# Designing a minibinder against PTS transporter subunit EIIA

## The starting design and how it sits

The starting design is a helical minibinder of 93 residues that lays its first helix across the target, PTS transporter subunit EIIA from Ligilactobacillus saerimneri. The structures and binding effects described here are computed predictions, not measurements.

Target: MRKSSLVTGQQLTGANKQEALQQLAHAAATTLNLDEIEVKATLMTREALADTALISGIAIPHIIIDKEFTPRICVGLLASPLEDWDCLDGTKVHLLLAFAVPQRTLVHQQEIREISEMITQLADEQFCWRVSQAQTVAEVSAILSEER

Starting design: NRLMRRLVLALGMSLFDLFIRAGLIDEAIAQVRALQRERRRRRDSREVAEALEELLRFLEEFREAPEDQEEYMARMFARFILRRQEEERRRRR

The predicted pose of the binder on its target:
Amino acid sequence: MRKSSLVTGQQLTGANKQEALQQLAHAAATTLNLDEIEVKATLMTREALADTALISGIAIPHIIIDKEFTPRICVGLLASPLEDWDCLDGTKVHLLLAFAVPQRTLVHQQEIREISEMITQLADEQFCWRVSQAQTVAEVSAILSEER
Amino acid sequence: NRLMRRLVLALGMSLFDLFIRAGLIDEAIAQVRALQRERRRRRDSREVAEALEELLRFLEEFREAPEDQEEYMARMFARFILRRQEEERRRRR
Repeated sequence: MRKSSLVTGQQLTGANKQEALQQLAHAAATTLNLDEIEVKATLMTREALADTALISGIAIPHIIIDKEFTPRICVGLLASPLEDWDCLDGTKVHLLLAFAVPQRTLVHQQEIREISEMITQLADEQFCWRVSQAQTVAEVSAILSEER
Repeated sequence: NRLMRRLVLALGMSLFDLFIRAGLIDEAIAQVRALQRERRRRRDSREVAEALEELLRFLEEFREAPEDQEEYMARMFARFILRRQEEERRRRR
């Protein structure tokens, strides 16, 4: 399976953290054919427990649902940084890289491994900067899918 | 180096959620070990190395925990996260 097929997403227009996360939950639920209320609840609950903002304007929200579906990274790209959502380095969030995975699965372990490999690249400051400069979801997908 | 420690711990928490909630604890451990090796090649600061070691110890404890302790371990992880975030806020003042 190509890594780029595990990436989906869209441009978001939310003006703050809550609106952006609600838009992301709606987009993810629609793309994955999941219950939007359940997606929003799991995403918001996890974010409230511990902020998922990293560095370079990137956050990695978590969507974990007790249903079978093909795991995805759901990208939310904002035209302007969110002034109410700070990263660890003081930058404002403008790029959401949410992972959406089934809570328990026997059939999607490979996809989860590939998603983890894409997310682990964010341990590198230069990689974070590169992906933060992307202007389209397609560019984000291409950068995340690079072979290491 | 303090920024990279925070980044590594945040990613470790995300790997915990990604793999533990999906029932793949051994994969979470493997990913943290791989990150540990990569950061050693880059001559990581002592703080980053300690953070990775702390994450690895937590994941190994979770793997060894009885099934009936899953909720307890999740609460301990949440407390670890909250404590770190409170420390960062205080230092920013």

Along helix 1, the binder's L7 and L11 meet the target around A123, while its L18 rests between the target's strands and a helix. Helix 2 adds salt bridges to the target's R113 and D124. Each variant is compared with the template, the best design so far. Mutations are always in the binder, and the partners they touch are in the target.

## Helix 1 and the following loop

We begin with R21→V, L24→M and E38→I. R21 lies against the target's I64, L24 touches Q109 and I112, and E38 has no steady partner. The predicted outcome is a loss of affinity. V21 and M24 keep those partners, V21 adds Q103 and R104, and I38 skims T120 and A123. The binder's Q31 loses its hydrogen bond to S116, but the contacts offer no clear explanation.

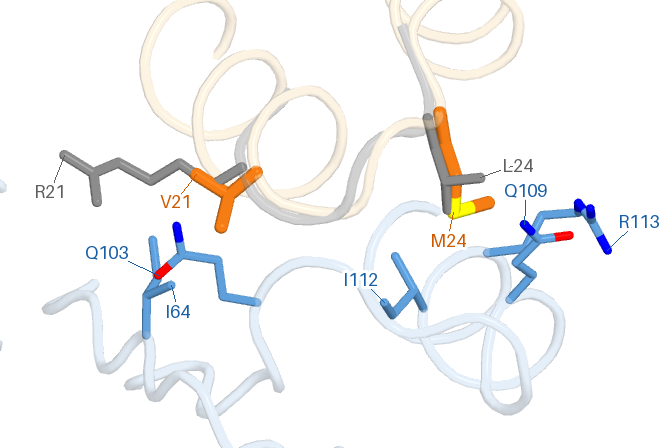
R21→V and L24→M near the target's I64, Q103, Q109 and I112, with old side chains gray, new ones orange and target residues blue. Only one of the repeated predictions is pictured each time, with dashes for its possible hydrogen bonds; only those that persist from model to model count as bonds in the text.

Next come R6→V, L18→S and L24→T. R6 hydrogen-bonds to the target's L88 backbone, L18 nestles among F99, V101, I112, I115 and S116, and L24 touches Q109 and I112. The computed effect on binding is a large reduction, with no reliable placement of the binder. Serine probably leaves the hydrophobic hollow around position 18 unfilled.

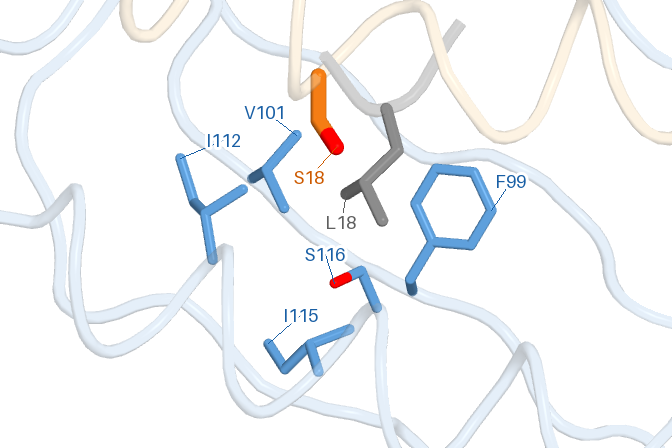
L18→S laid onto the template's pose, among the target's F99, V101, I112, I115 and S116.

Consider R21→I, A22→Y and R92→I. R21 contacts the target's I64, A22 grazes P102, R104, T105 and I112, and R92 brushes L88. Predicted affinity is severely compromised, and the pose becomes uncertain. Tyrosine may be too bulky for the space alanine occupies.

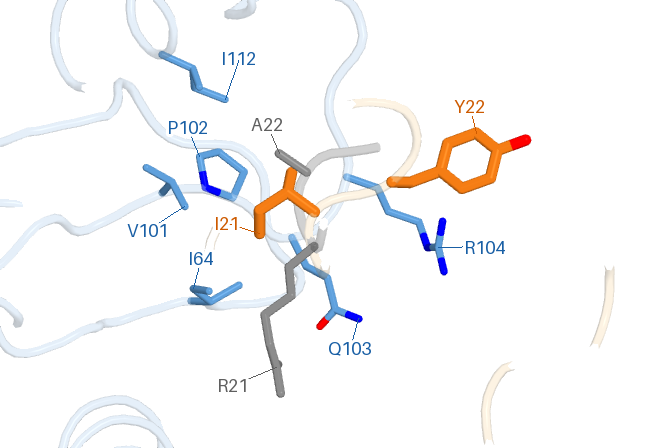
A22→Y and R21→I laid onto the template's pose, near the target's I64, P102, R104 and I112.

## Along helices 1 and 2

S14→D, Q31→L and R39→Y replace residues that hydrogen-bond to the target's H62, S116 and A123 backbone, respectively. Here the mutations lower predicted binding. The pose shifts, and L31 and Y39 find no steady partners. D14 engages the target's R46 and H62, while the binder's D17 loses its bonds to both, suggesting that the two acids compete for one site.

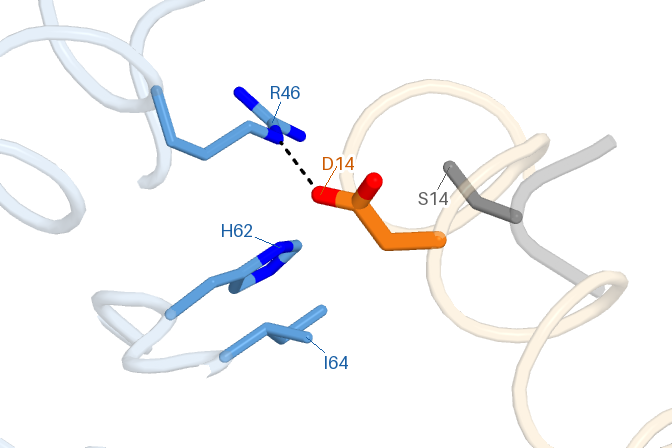
S14→D by the target's R46, H62 and I64, with the old binder laid onto the new pose.

Now take L3→F, F19→Y and G23→S. L3 sits against the target's I55, L88 and D89, F19 covers I112 and S116, and G23 has no steady partner. The prediction is essentially no change in affinity, so the template stays. F3 keeps leucine's partners, Y19 retains S116, and S23 grazes L106. This end of helix 1 apparently has room for a ring.

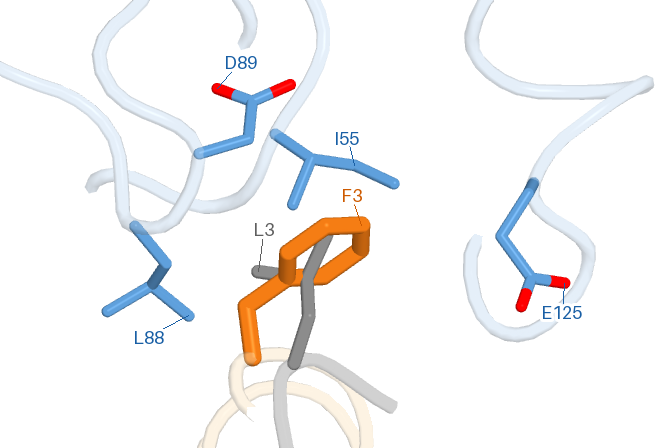
L3→F beside the target's I55, L88 and D89.

The next variant has L24→F, E27→A and E70→K. L24 touches the target's Q109 and I112, E27 forms a salt bridge with R113, and E70 brushes R104. The modelled effect on binding is a steep reduction. F24 adds T105, but A27 and K70 have no steady contact. Losing the charge pair with R113 is a plausible cost.

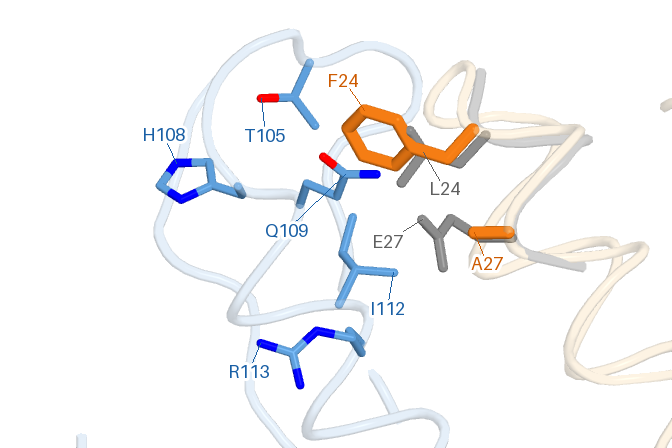
L24→F and E27→A near the target's T105, Q109, I112 and R113.

M13→H, S14→A and L15→Q alter the middle of helix 1. M13 grazes the target's R46 and H62, S14 bonds to H62 and touches F99, and L15 skims S116 and T120. Predicted affinity is improved, and this variant becomes the template. H13 has no steady partner, A14 keeps F99, Q15 hydrogen-bonds to S116, and the binder's L11 gains I119. Alanine may suit the nonpolar F99 and glutamine the polar S116, though neither is tested alone.

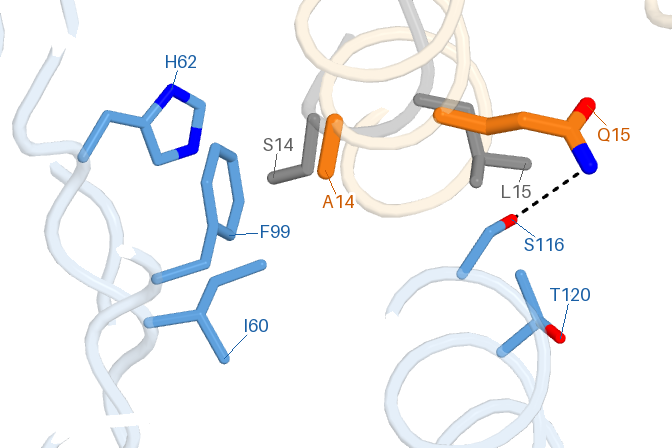
S14→A and L15→Q near the target's H62, F99, S116 and T120.

On this template we make F19→G, R21→A and R57→E. F19 covers the target's I112, R113 and S116, R21 meets I64, Q103 and T105, and R57 has no partner. Here computed binding falls. A21 keeps I64, but G19 loses its contacts, and the binder's E27 loses its salt bridge. Glycine likely both removes packing surface and loosens the helix.

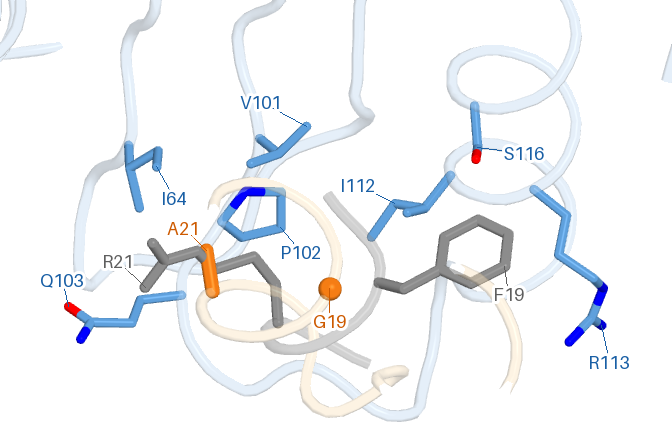
R21→A and F19→G near the target's I64, Q103, I112, R113 and S116.

## The face of helix 1 and its flanks

L11→M, L18→R and E27→L come next. L11 contacts the target's I119, L122 and A123, L18 meets F99, I115 and S116, and E27 pairs with R113. The predicted outcome is a large loss of affinity, without a dependable pose. Burying a charge at position 18 is a likely cause, though the R113 partner is removed too.

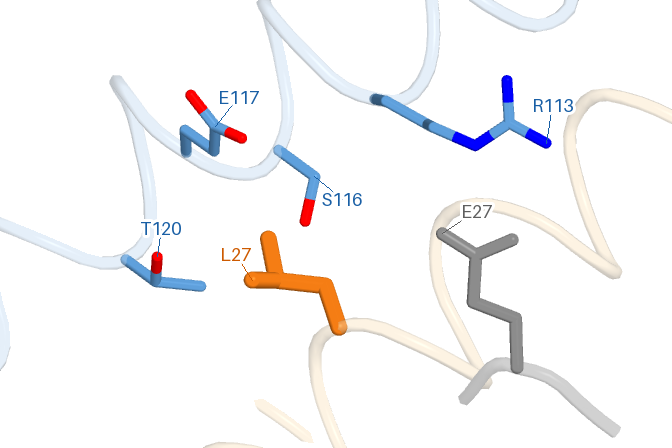
E27→L laid onto the template's pose, near the target's R113, S116, E117 and T120.

Another variant combines M4→E, R21→T and L24→E. M4 rests on the target's E125, R21 meets I64, Q103 and T105, and L24 touches Q109 and R113. The expected effect on binding is a sharp reduction, and the binder cannot be placed with confidence. Repulsion between the new E4 and the target's E125 may contribute.

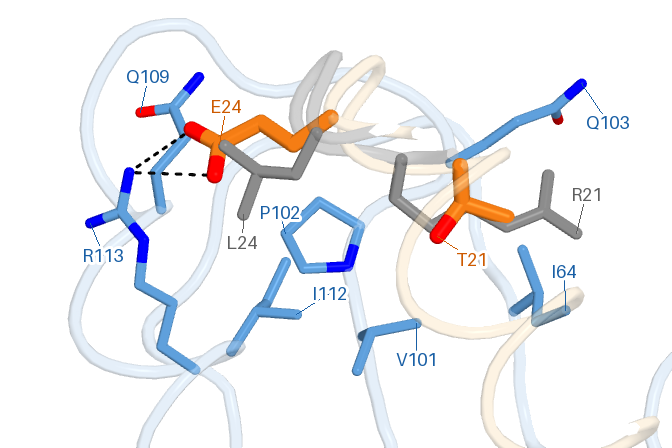
R21→T and L24→E near the target's I64, Q103, Q109 and R113.

Take Q15→L, F16→Y and S45→D. Only Q15 has a steady partner, through its hydrogen bond to the target's S116. Modelled affinity is badly compromised. L15 touches S116 but cannot bond to it, the other new side chains stay out of contact, and the binder's L11 loses I119. Although the binder's Q31 gains bonds to S116 and T120, the result suggests that glutamine matters at position 15.

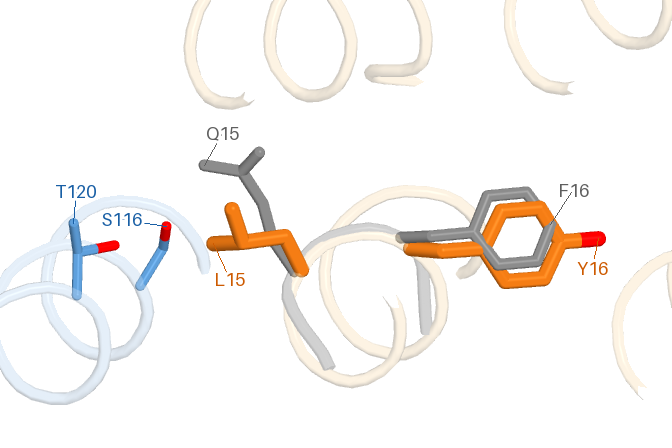
Q15→L and F16→Y near the target's S116 and T120.

We turn to L24→Q, E27→L and R46→P. L24 touches the target's Q109 and R113, E27 pairs with R113, and the binder's own R46, in helix 3, has no partner. Here predicted binding drops steeply. Q24 keeps only Q109, and L27 merely brushes R113. The lost salt bridge may be responsible, and proline could also disturb helix 3.

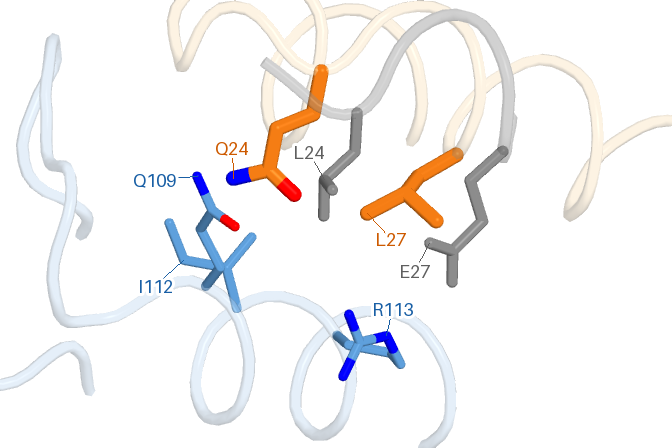
L24→Q and E27→L near the target's Q109, I112 and R113.

In L11→F, A14→M and L24→S, the original residues contact the target's I119, L122 and A123 (L11), F99 (A14), and Q109 and R113 (L24). The prediction is a major loss of affinity, with an unresolved pose. Larger side chains at 11 and 14 could hold helix 1 away from the surface.

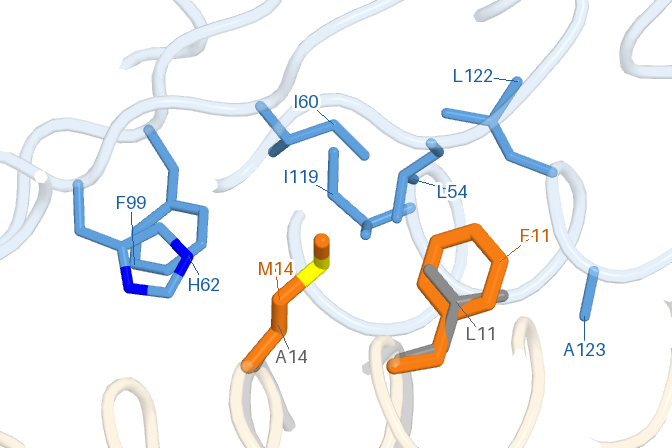
L11→F and A14→M near the target's H62, F99, I119, L122 and A123.

Next are A10→D, L18→E and M73→N. A10 skims the target's L54, L18 meets F99, I115 and S116, and M73 has no steady partner. The computed effect on binding is a large reduction, and no trustworthy pose emerges. Serine, arginine and glutamate at 18 have all accompanied this result, consistent with a need for a hydrophobic side chain.

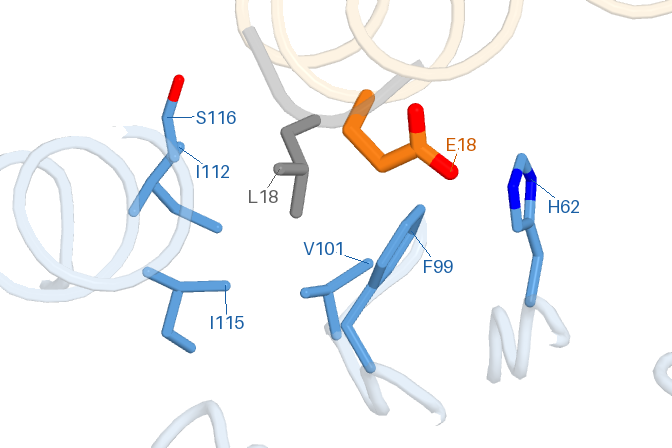
L18→E laid onto the template's pose, among the target's H62, F99, V101, I115 and S116.

Now consider L7→I, R21→E and E27→D. L7 touches the target's L54, I55 and A123, R21 meets I64, Q103 and T105, and E27 pairs with R113. Predicted affinity is heavily compromised. D27 preserves the salt bridge and E21 bonds to Q103, but I7 keeps only I55, and the binder's L11 and A22 lose I119 and Q109, respectively. Poorer packing along helix 1 seems the likeliest reason.

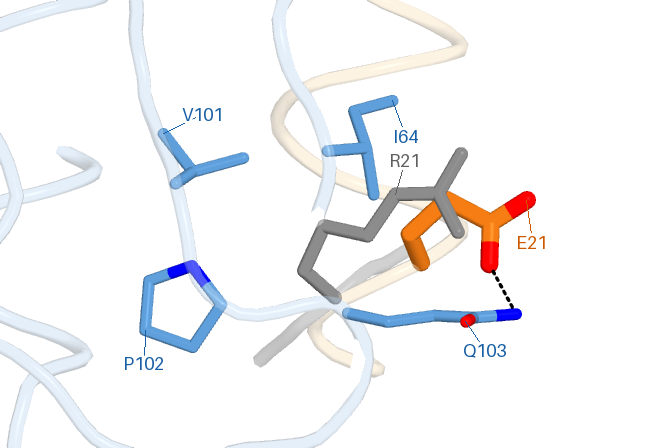
R21→E beside the target's I64, V101, P102 and Q103.

## The surrounding helices and the rim

A14→W, A22→K and I81→L span helices 1 and 4. A14 contacts the target's F99, A22 touches and bonds to Q109, and I81 grazes L49. Here expected binding falls sharply, and the pose is uncertain. Both alanines probably occupy spaces too tight for large side chains.

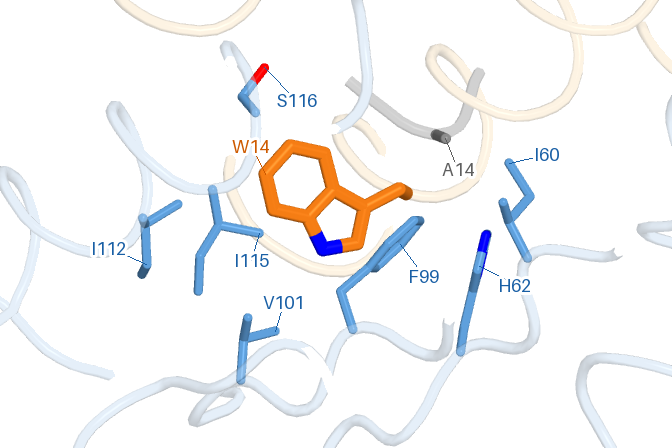
A14→W near the target's I60, H62, F99 and V101.

E38→M, A51→V and L82→V change binder residues that have no steady target contact. The predicted outcome is a gain of affinity, and all these mutations enter the template. M38 lies against the target's T120, A123 and D124, V82 reaches L49, and V51 stays out of contact. Flexible methionine may cover surface that the earlier isoleucine only skimmed, while removing an acid near D124, but its share of the gain is unknown.

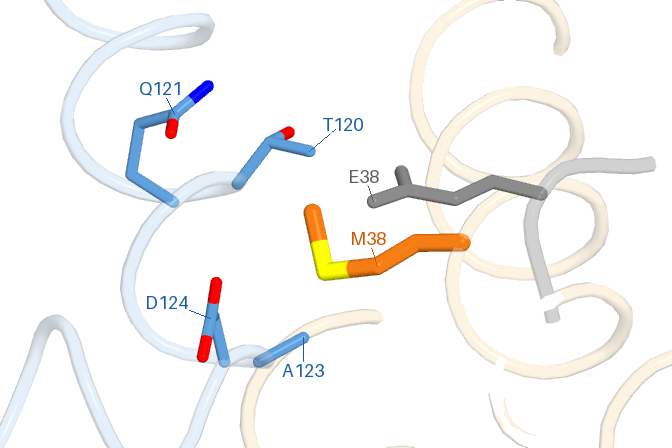
E38→M near the target's T120, A123 and D124, with the old binder laid onto the new pose.

Then come A10→R, E27→L and A78→R. A10 grazes the target's L54, E27 pairs with R113, and A78 brushes L49. The modelled effect on binding is a large reduction. R10 gains a salt bridge to the target's D51 and a hydrogen bond to the A53 backbone, and R78 contacts L49, but L27 hardly reaches R113. The new contacts may not repay the lost charge pair, or the arginines may crowd the interface.

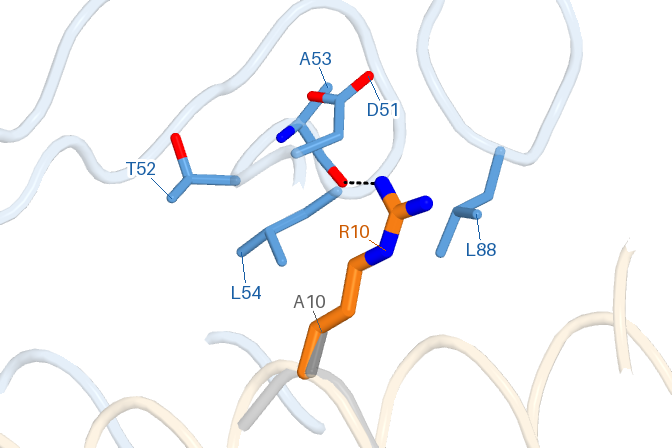
A10→R near the target's D51, A53, L54 and L88.

## The resulting complex

The best design carries M13→H, S14→A, L15→Q, E38→M, A51→V and L82→V. It is predicted to bind far better than the start, with a confidently modelled interface.

Final design: NRLMRRLVLALGHAQFDLFIRAGLIDEAIAQVRALQRMRRRRRDSREVAEVLEELLRFLEEFREAPEDQEEYMARMFARFIVRRQEEERRRRR

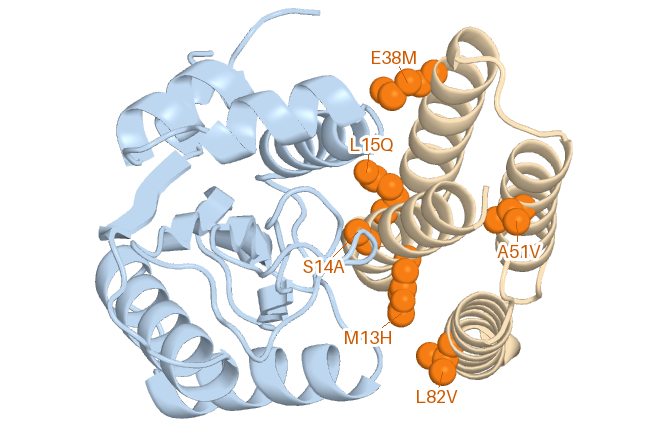
The whole final complex, with the target pale blue, the binder pale orange and side chains that differ from the start as orange spheres.

## What this target wants from a binder

Because the mutations come in groups, each positional preference is an inference. The predictions favor a helix with leucines at 7 and 11 against the target's L54, L122 and A123, and another at 18 against F99, V101 and I112. They favor small residues at 14 and 22 and an aromatic ring at 19, while position 3 accepts leucine or phenylalanine.

Around this core, the favored binder offers Q15 to the target's S116 and T120, D17 to R46 and H62, and E27 to R113. M38 and V82 extend the packing. R21 and L24 are best retained, since every variant replacing either has lower predicted affinity.

The predictions argue against polar or charged side chains at 18, bulk at 14 or 22, glycine at 19, and giving up the acid at 27, even when contacts are gained elsewhere.